# Reshaping a helical minibinder against a FecR domain protein

The target is a FecR domain-containing protein from Sphingomonadales. Its site combines helices bearing charged and aromatic side chains, a connecting loop, and a helical stretch rich in alanine and leucine.

Target sequence: MKSRDNEAADWFARMRGPDAGTHRAAFDAWRQDPANAEAYAQAEIDWLAVGGLAPEDRVIRETAPTPRSHAPAWAMAGALLLALALGAGWYLRPGPADVQLADNDPAGRERRLADGSRVMLMDGARIETHFDDTARKVVLLSGRARFLVTHDARRPFSVVANGSETIALGTVFEVDLRAAQPRVTLIEGSVEVRALRGVSTVRLAPGESAEVAEGEVRRLPAVPAPVTGTMLDAQDLPLGTVIERANRNGDTAIRLADPALAARRVTGRFDIADSAALARKLAAALDLDVSTNGEGIVLSPRAQKRGE

The binder has 63 residues in three helices, and starts as: SEELIKELIEIFIQLIKVILKYYEMAKKNPDMSDEETIYELFSDPEFIRLVLEFINVMRKILQ

Folding the sequences together gives this model.
Amino acid sequence: MKSRDNEAADWFARMRGPDAGTHRAAFDAWRQDPANAEAYAQAEIDWLAVGGLAPEDRVIRETAPTPRSHAPAWAMAGALLLALALGAGWYLRPGPADVQLADNDPAGRERRLADGSRVMLMDGARIETHFDDTARKVVLLSGRARFLVTHDARRPFSVVANGSETIALGTVFEVDLRAAQPRVTLIEGSVEVRALRGVSTVRLAPGESAEVAEGEVRRLPAVPAPVTGTMLDAQDLPLGTVIERANRNGDTAIRLADPALAARRVTGRFDIADSAALARKLAAALDLDVSTNGEGIVLSPRAQKRGE
Amino acid sequence: SEELIKELIEIFIQLIKVILKYYEMAKKNPDMSDEETIYELFSDPEFIRLVLEFINVMRKILQ
Repeated sequence: MKSRDNEAADWFARMRGPDAGTHRAAFDAWRQDPANAEAYAQAEIDWLAVGGLAPEDRVIRETAPTPRSHAPAWAMAGALLLALALGAGWYLRPGPADVQLADNDPAGRERRLADGSRVMLMDGARIETHFDDTARKVVLLSGRARFLVTHDARRPFSVVANGSETIALGTVFEVDLRAAQPRVTLIEGSVEVRALRGVSTVRLAPGESAEVAEGEVRRLPAVPAPVTGTMLDAQDLPLGTVIERANRNGDTAIRLADPALAARRVTGRFDIADSAALARKLAAALDLDVSTNGEGIVLSPRAQKRGE
Repeated sequence: SEELIKELIEIFIQLIKVILKYYEMAKKNPDMSDEETIYELFSDPEFIRLVLEFINVMRKILQ
């Protein structure tokens, strides 16, 4: 038994076919029912919407040349079927997600998300966002992305990428899908990386990375990242190295009162453009004194050592 | 519902069959242009009906 809507679809198709004239009287009689007329009007609207997916010229004039290949035409037919299947899938989804596609700018540009977080999309990155009242979820579909996550303890920020999930509350981290295994690198803060197909979970500290493979999260050895912009990620670096990089890029020279201090190890994320702030942070981390003279900023051993 | 999803899949399969019919027609008539073949497909009452029935079923699923 055909529904009214399917009867309308049948009539719409029939009246566009070669036998339309034969069916005119029956069609006119059928459409006199107001409910039938409404259903037919809906079929007209539906087909008009589909017309935006069809070839621009719906009537081929008799002068069209005969092509030697049918490959482009069948690619179009395949695309229509794919569009209908994807449209049905998208239509069946609960509420629209905020889909944000990879930039088409080769430099990779910063994008602002609905929660105020920022994303740097690199190397053909594409993301989808699924934010609601309880969670901030992002799906990284391809490429490499750096996330500067706004702190919101009530709504965890998570990134799903090829079987991995990275959970953050207010961090700077990078997810890289260019290799076969997703790689997560923490720049600032703290994240938890887990495998979605297993129970493996790893918490990262700044400068650490993890890969996710076959239900396992594997922590990678820490390696110093190259300096980009004004931020330096130090992973067990000599103090002398940090100061050398800071003096190359910073506003005021930092010096060591005792050359032996250069071998001291530091771990953390430092802004090397602001020499005074950097010096105070290093002094606090290594229990040093900060002083300033006419030649710059001096880090010295703390004077409270006992006499012996 | 599960019954509506089965109906949607059946209509999709019938859509594939109609497109294959036009593919075979185009192979038999190499003088027919790609644009002509596509216009014949979009003008086929069977194709039009199946597309509209697909939309009708999809609308029911979303209610």

Nothing here is measured: structures and outcomes alike are computed predictions. Each mutant is compared with the parent sequence, the best design so far.

## 1. Y39F and F42Y

If Y39F and F42Y enter helix 2, predicted binding stays about the same. Binder residue 39 trades target Arg58 for Leu53, while residue 42 keeps target Trp47 and Leu80 and trades Ala54 for Leu53. Both stay aromatic, which may explain the tie. Neither change is kept.

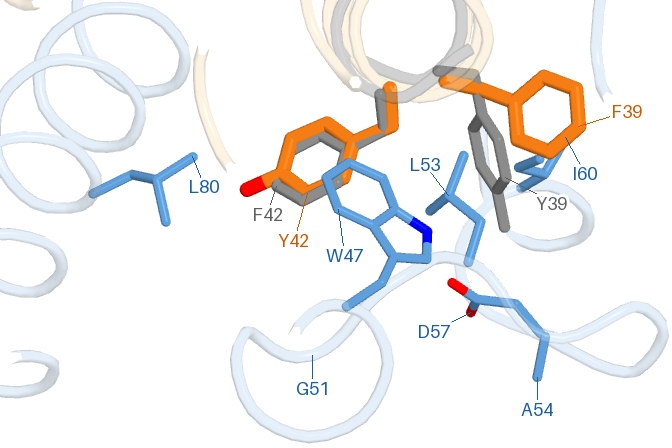
F42Y and Y39F near target Trp47, Leu53 and Leu80, with old side chains gray, new ones orange and target residues blue. Throughout, dashed lines are the polar contacts of just the one model drawn; the text goes by what most predictions agree on, which may be fewer bonds.

## 2. A26G

Given A26G, the mutant is expected to match the parent sequence. Helix 1 loses a glancing contact with target His70 and Trp74, and binder Asp34 loses its hydrogen bond to His70. Binder Leu52 gains target Ala43, perhaps compensating. Alanine stays.

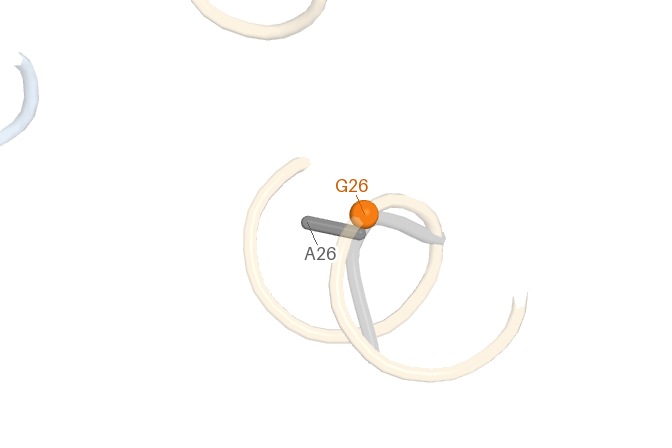
A26G, with the old binder overlaid on the new pose and no target residue close enough to draw.

## 3. L20T and E53V

In silico, L20T with E53V should raise affinity. Neither explains this directly: binder residue 20 still lacks a steady partner, and residue 53 still rests against target Asn6. The binder shifts, however, moving its Tyr23 from target Trp74 to Pro72 and Ala73, and its Arg49 gains a salt bridge to target Asp10. That charge pairing may help. Both changes carry forward.

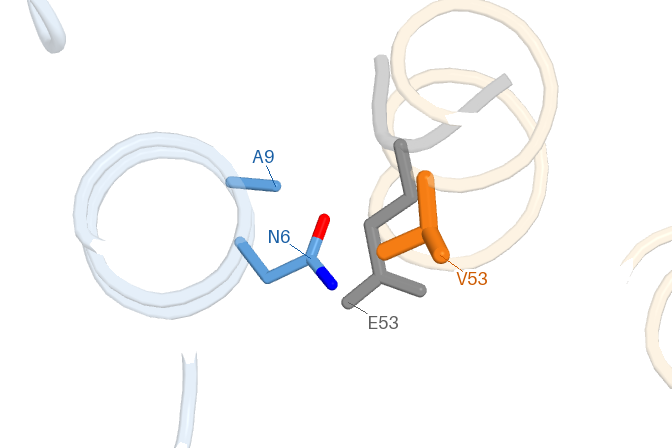
E53V beside target Asn6 and Ala9.

## 4. V51T

The short version for V51T: likely no change in binding. Threonine has valine's branched shape, which probably lets this helix 3 position keep target Trp47 and Val50 while adding Leu84. The parent sequence stands.

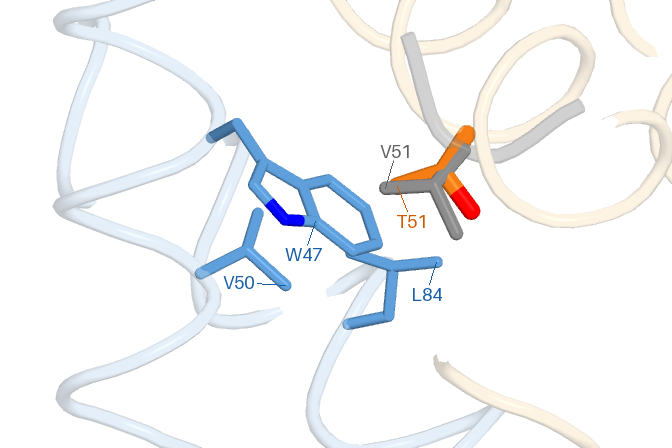
V51T among target Trp47, Val50 and Leu84.

## 5. E7W, E35P, V51F and L52V

Here's the deal with E7W, E35P, V51F and L52V: predicted binding is far worse, so they are dropped. No reliable placement emerges to show why. In the parent sequence, Leu52 nestles among target Ala9, Phe12, Ala43, Asp46 and Trp47. Valine may underfill that pocket, phenylalanine may crowd it from next door, and proline could disturb helix 2.

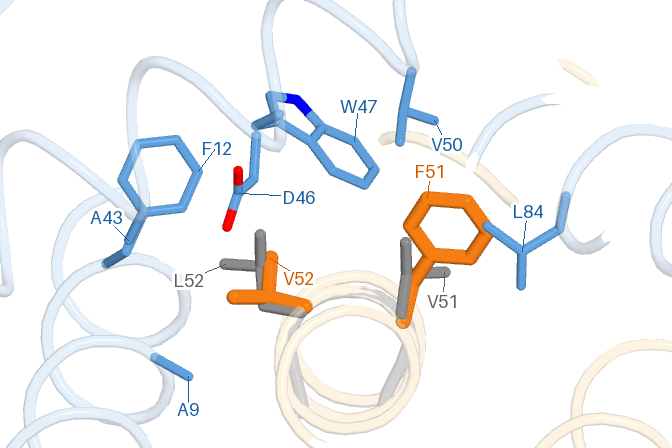
L52V and V51F overlaid on the earlier pose, near target Phe12, Trp47 and Val50.

## 6. D34L, E35Q, F54I and R59Q

Were the binder to take on D34L, E35Q, F54I and R59Q, the predicted result would be a large loss of binding. The pose shifts. On helix 3, residue 54 loses target Leu84, and residue 59 loses target Leu92 and its salt bridge to Asp46. Neutral glutamine cannot replace that charge, one plausible cost among several. None is kept.

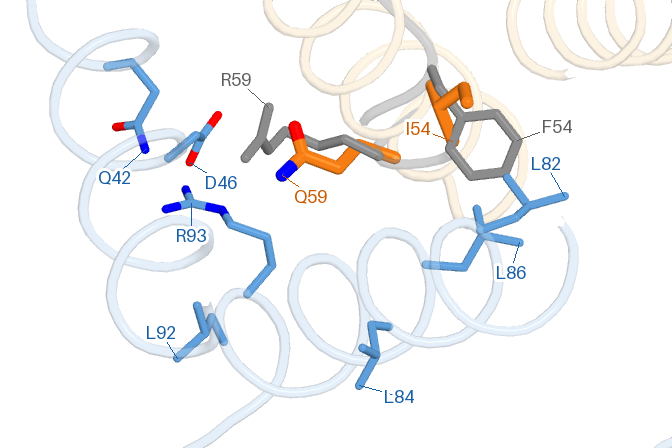
R59Q and F54I with target Asp46, Leu84 and Leu92.

## 7. A26G

If A26G is introduced into the current parent sequence, binding should stay about the same. The glycine grazes target His70, and a shift brings binder Ile19 and Tyr23 onto target Trp74 and restores binder Asp34's hydrogen bond to His70. Tyr23 leaves target Pro72 and Ala73, apparently an even trade. The change is set aside.

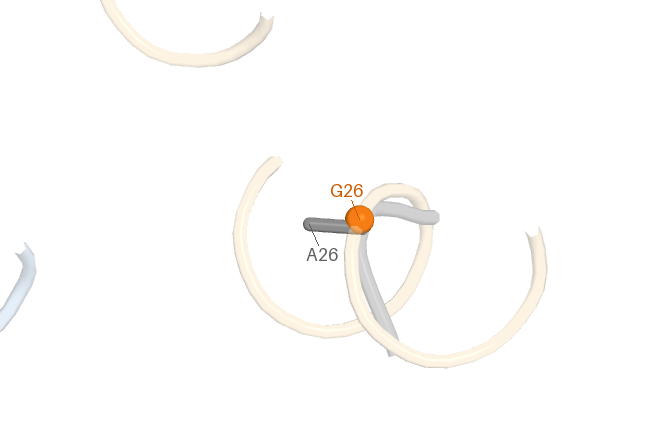
A26G, with no target residue near enough to show.

## 8. E7I, Y23V, I48Y and R49M

Given E7I, Y23V, I48Y and R49M, the mutant is expected to fall far short of the parent sequence, and is discarded. Its placement is uncertain, leaving only the old contacts as clues. Binder Ile48 sits among target Phe12, Ala13, Arg16 and Trp47, where tyrosine may be too bulky. Methionine at 49 cannot form the salt bridge to target Asp10.

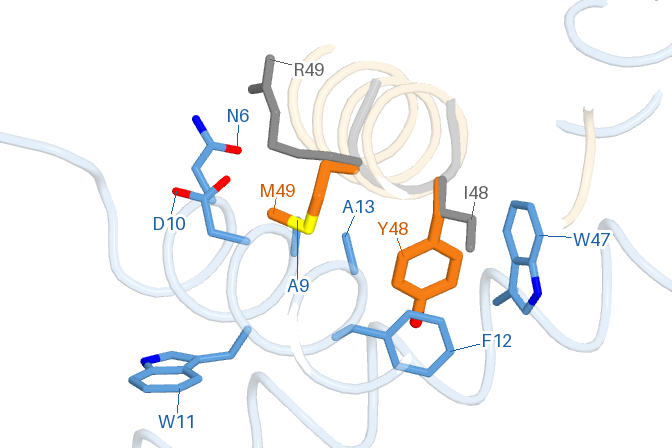
I48Y and R49M overlaid on the earlier pose, near target Asp10, Phe12 and Trp47.

## 9. Y39V, F47L, V51L and V53R

In silico, Y39V, F47L, V51L and V53R should sharply lower affinity. As the binder shifts, its residue 47 loses target Trp47, its residue 51 loses target Val50, and its new arginine only brushes target Asn6, Ala9 and Asp10. Looser hydrophobic packing along helix 3 may be responsible. The parent sequence stays.

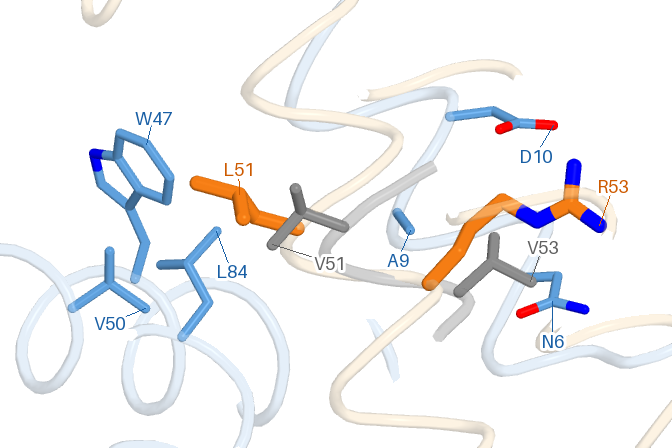
V51L and V53R near target Asn6, Trp47 and Val50.

## 10. Y23F

The short version for Y23F: likely better binding. Without its hydroxyl, this helix 1 ring keeps target Ala73 and exchanges Pro72 for Met76, a greasy neighbor that plausibly suits phenylalanine. The pose adjusts: binder Lys27 meets target Pro72 and hydrogen-bonds to the Ala71 backbone, while binder Glu7 bonds to target Asn6. Y23F joins the parent sequence.

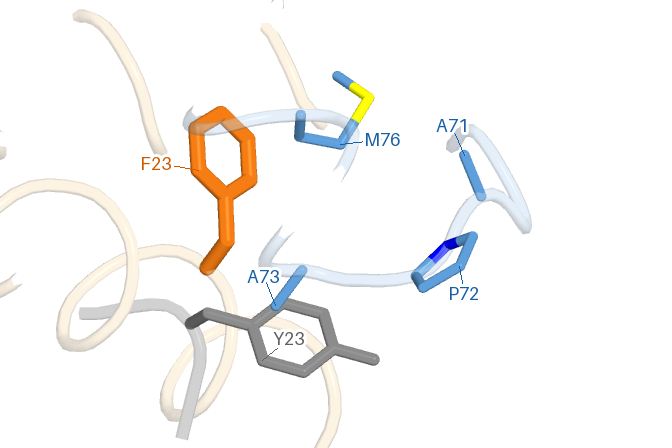
Y23F beside target Pro72, Ala73 and Met76.

## 11. M32W, D34Y, V51L and R59S

Here's the deal with M32W, D34Y, V51L and R59S: modelled binding is much weaker. The binder sits differently altogether. Its residue 34 trades a hydrogen bond to the target's Ser69 backbone for contact with Trp90, and its residue 59 abandons the salt bridge to target Asp46, landing on Trp74. Losing these polar anchors may let it wander. All four are dropped.

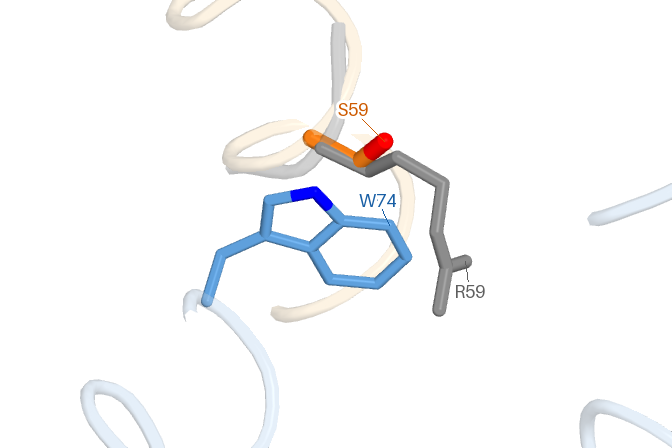
R59S near target Trp74, with the old binder overlaid on the new pose.

## 12. D31R, D34E, L52Q and M58R

Were the binder to adopt D31R, D34E, L52Q and M58R, predicted binding would drop steeply. With no dependable pose, the cause is unclear. Glutamine puts a polar group where binder Leu52 meets target Phe12 and Trp47, and arginine at 58 brings charge near target Leu92. Both seem poor matches for oily surfaces. Nothing carries forward.

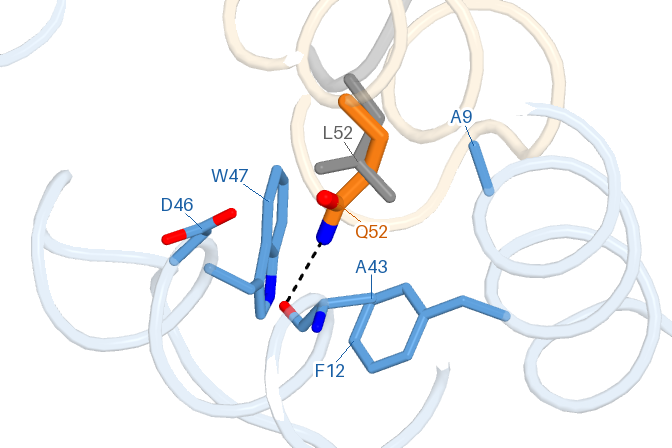
L52Q with target Ala9, Phe12 and Trp47.

## 13. E24K

If E24K goes into helix 1, binding is predicted to hold about level. Either side chain lies against target Ala73, suggesting that charge matters little here. Backbone hydrogen bonds from binder Asn29 and Pro30 to target Arg68 disappear at little apparent cost. Glutamate stays.

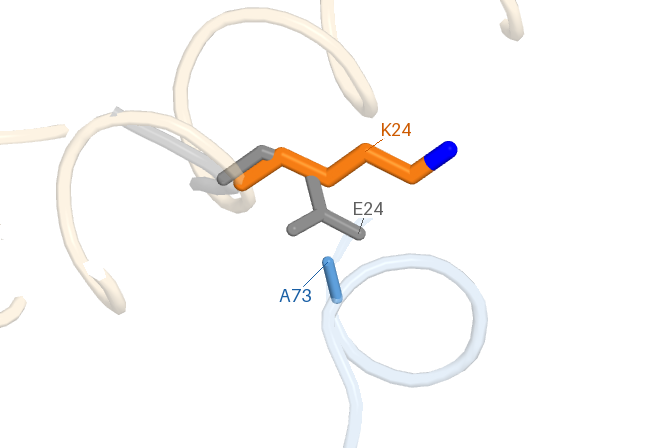
E24K beside target Ala73.

## 14. I16F, I19A, A26G and T37V

Given I16F, I19A, A26G and T37V, the mutant is expected to surpass the parent sequence. Binder residue 16, previously touching only target Leu81, now also reaches Trp74, Ala77 and Gly78. The smaller residue 19 keeps target Ala77 but releases Leu80, and binder Phe23 picks up both. Binder residues 26 and 37 make little or no contact. The rings may fit well over the target's small alanine and glycine, though no single change can be credited. All four are kept.

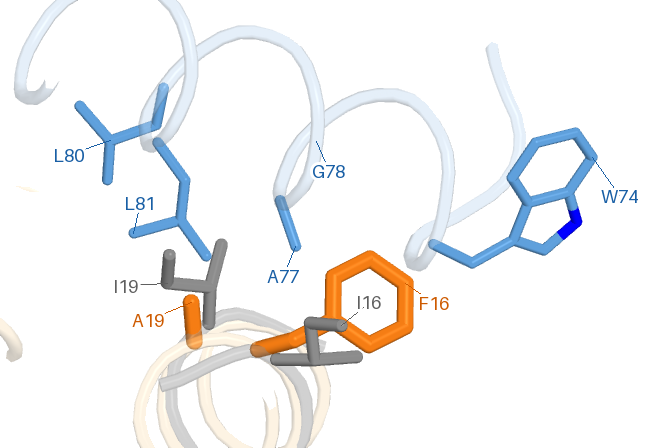
I16F and I19A against target Trp74, Ala77, Gly78, Leu80 and Leu81.

## What this target wants

Mutant 14 is the best design, predicted to bind far better than the start. It carries I16F, I19A, L20T, Y23F, A26G, T37V and E53V.

Final sequence: SEELIKELIEIFIQLFKVATKYFEMGKKNPDMSDEEVIYELFSDPEFIRLVLVFINVMRKILQ

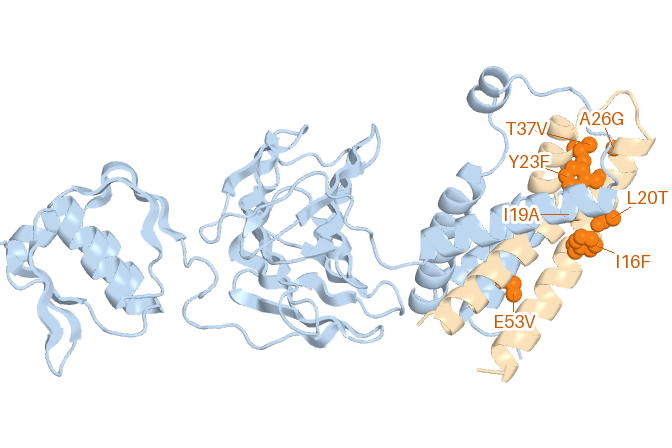
The final complex, with the target pale blue, the binder pale orange and side chains that differ from the start as orange spheres.

On binder helix 1, the predictions favor phenylalanines at 16 and 23, with a small residue 19 between them, covering the target's hydrophobic stretch from Ala73 to Leu81. Only Y23F shows its benefit in isolation.

On helix 3, they favor keeping aliphatic Ile48 and Leu52 against target Phe12 and Trp47, a compact valine or threonine at 51, and hydrophobic Phe54 and Met58. Binder Arg49 and Arg59 supply positive partners for target Asp10 and Asp46. On helix 2, an aromatic residue 42 spans target Trp47 and Leu80, while binder Asp34 hydrogen-bonds to the target loop.

The predictions discourage resizing helix 3's packed side chains, making Leu52 polar or removing either salt bridge. Each warning comes from several changes made together, so the individual costs remain uncertain.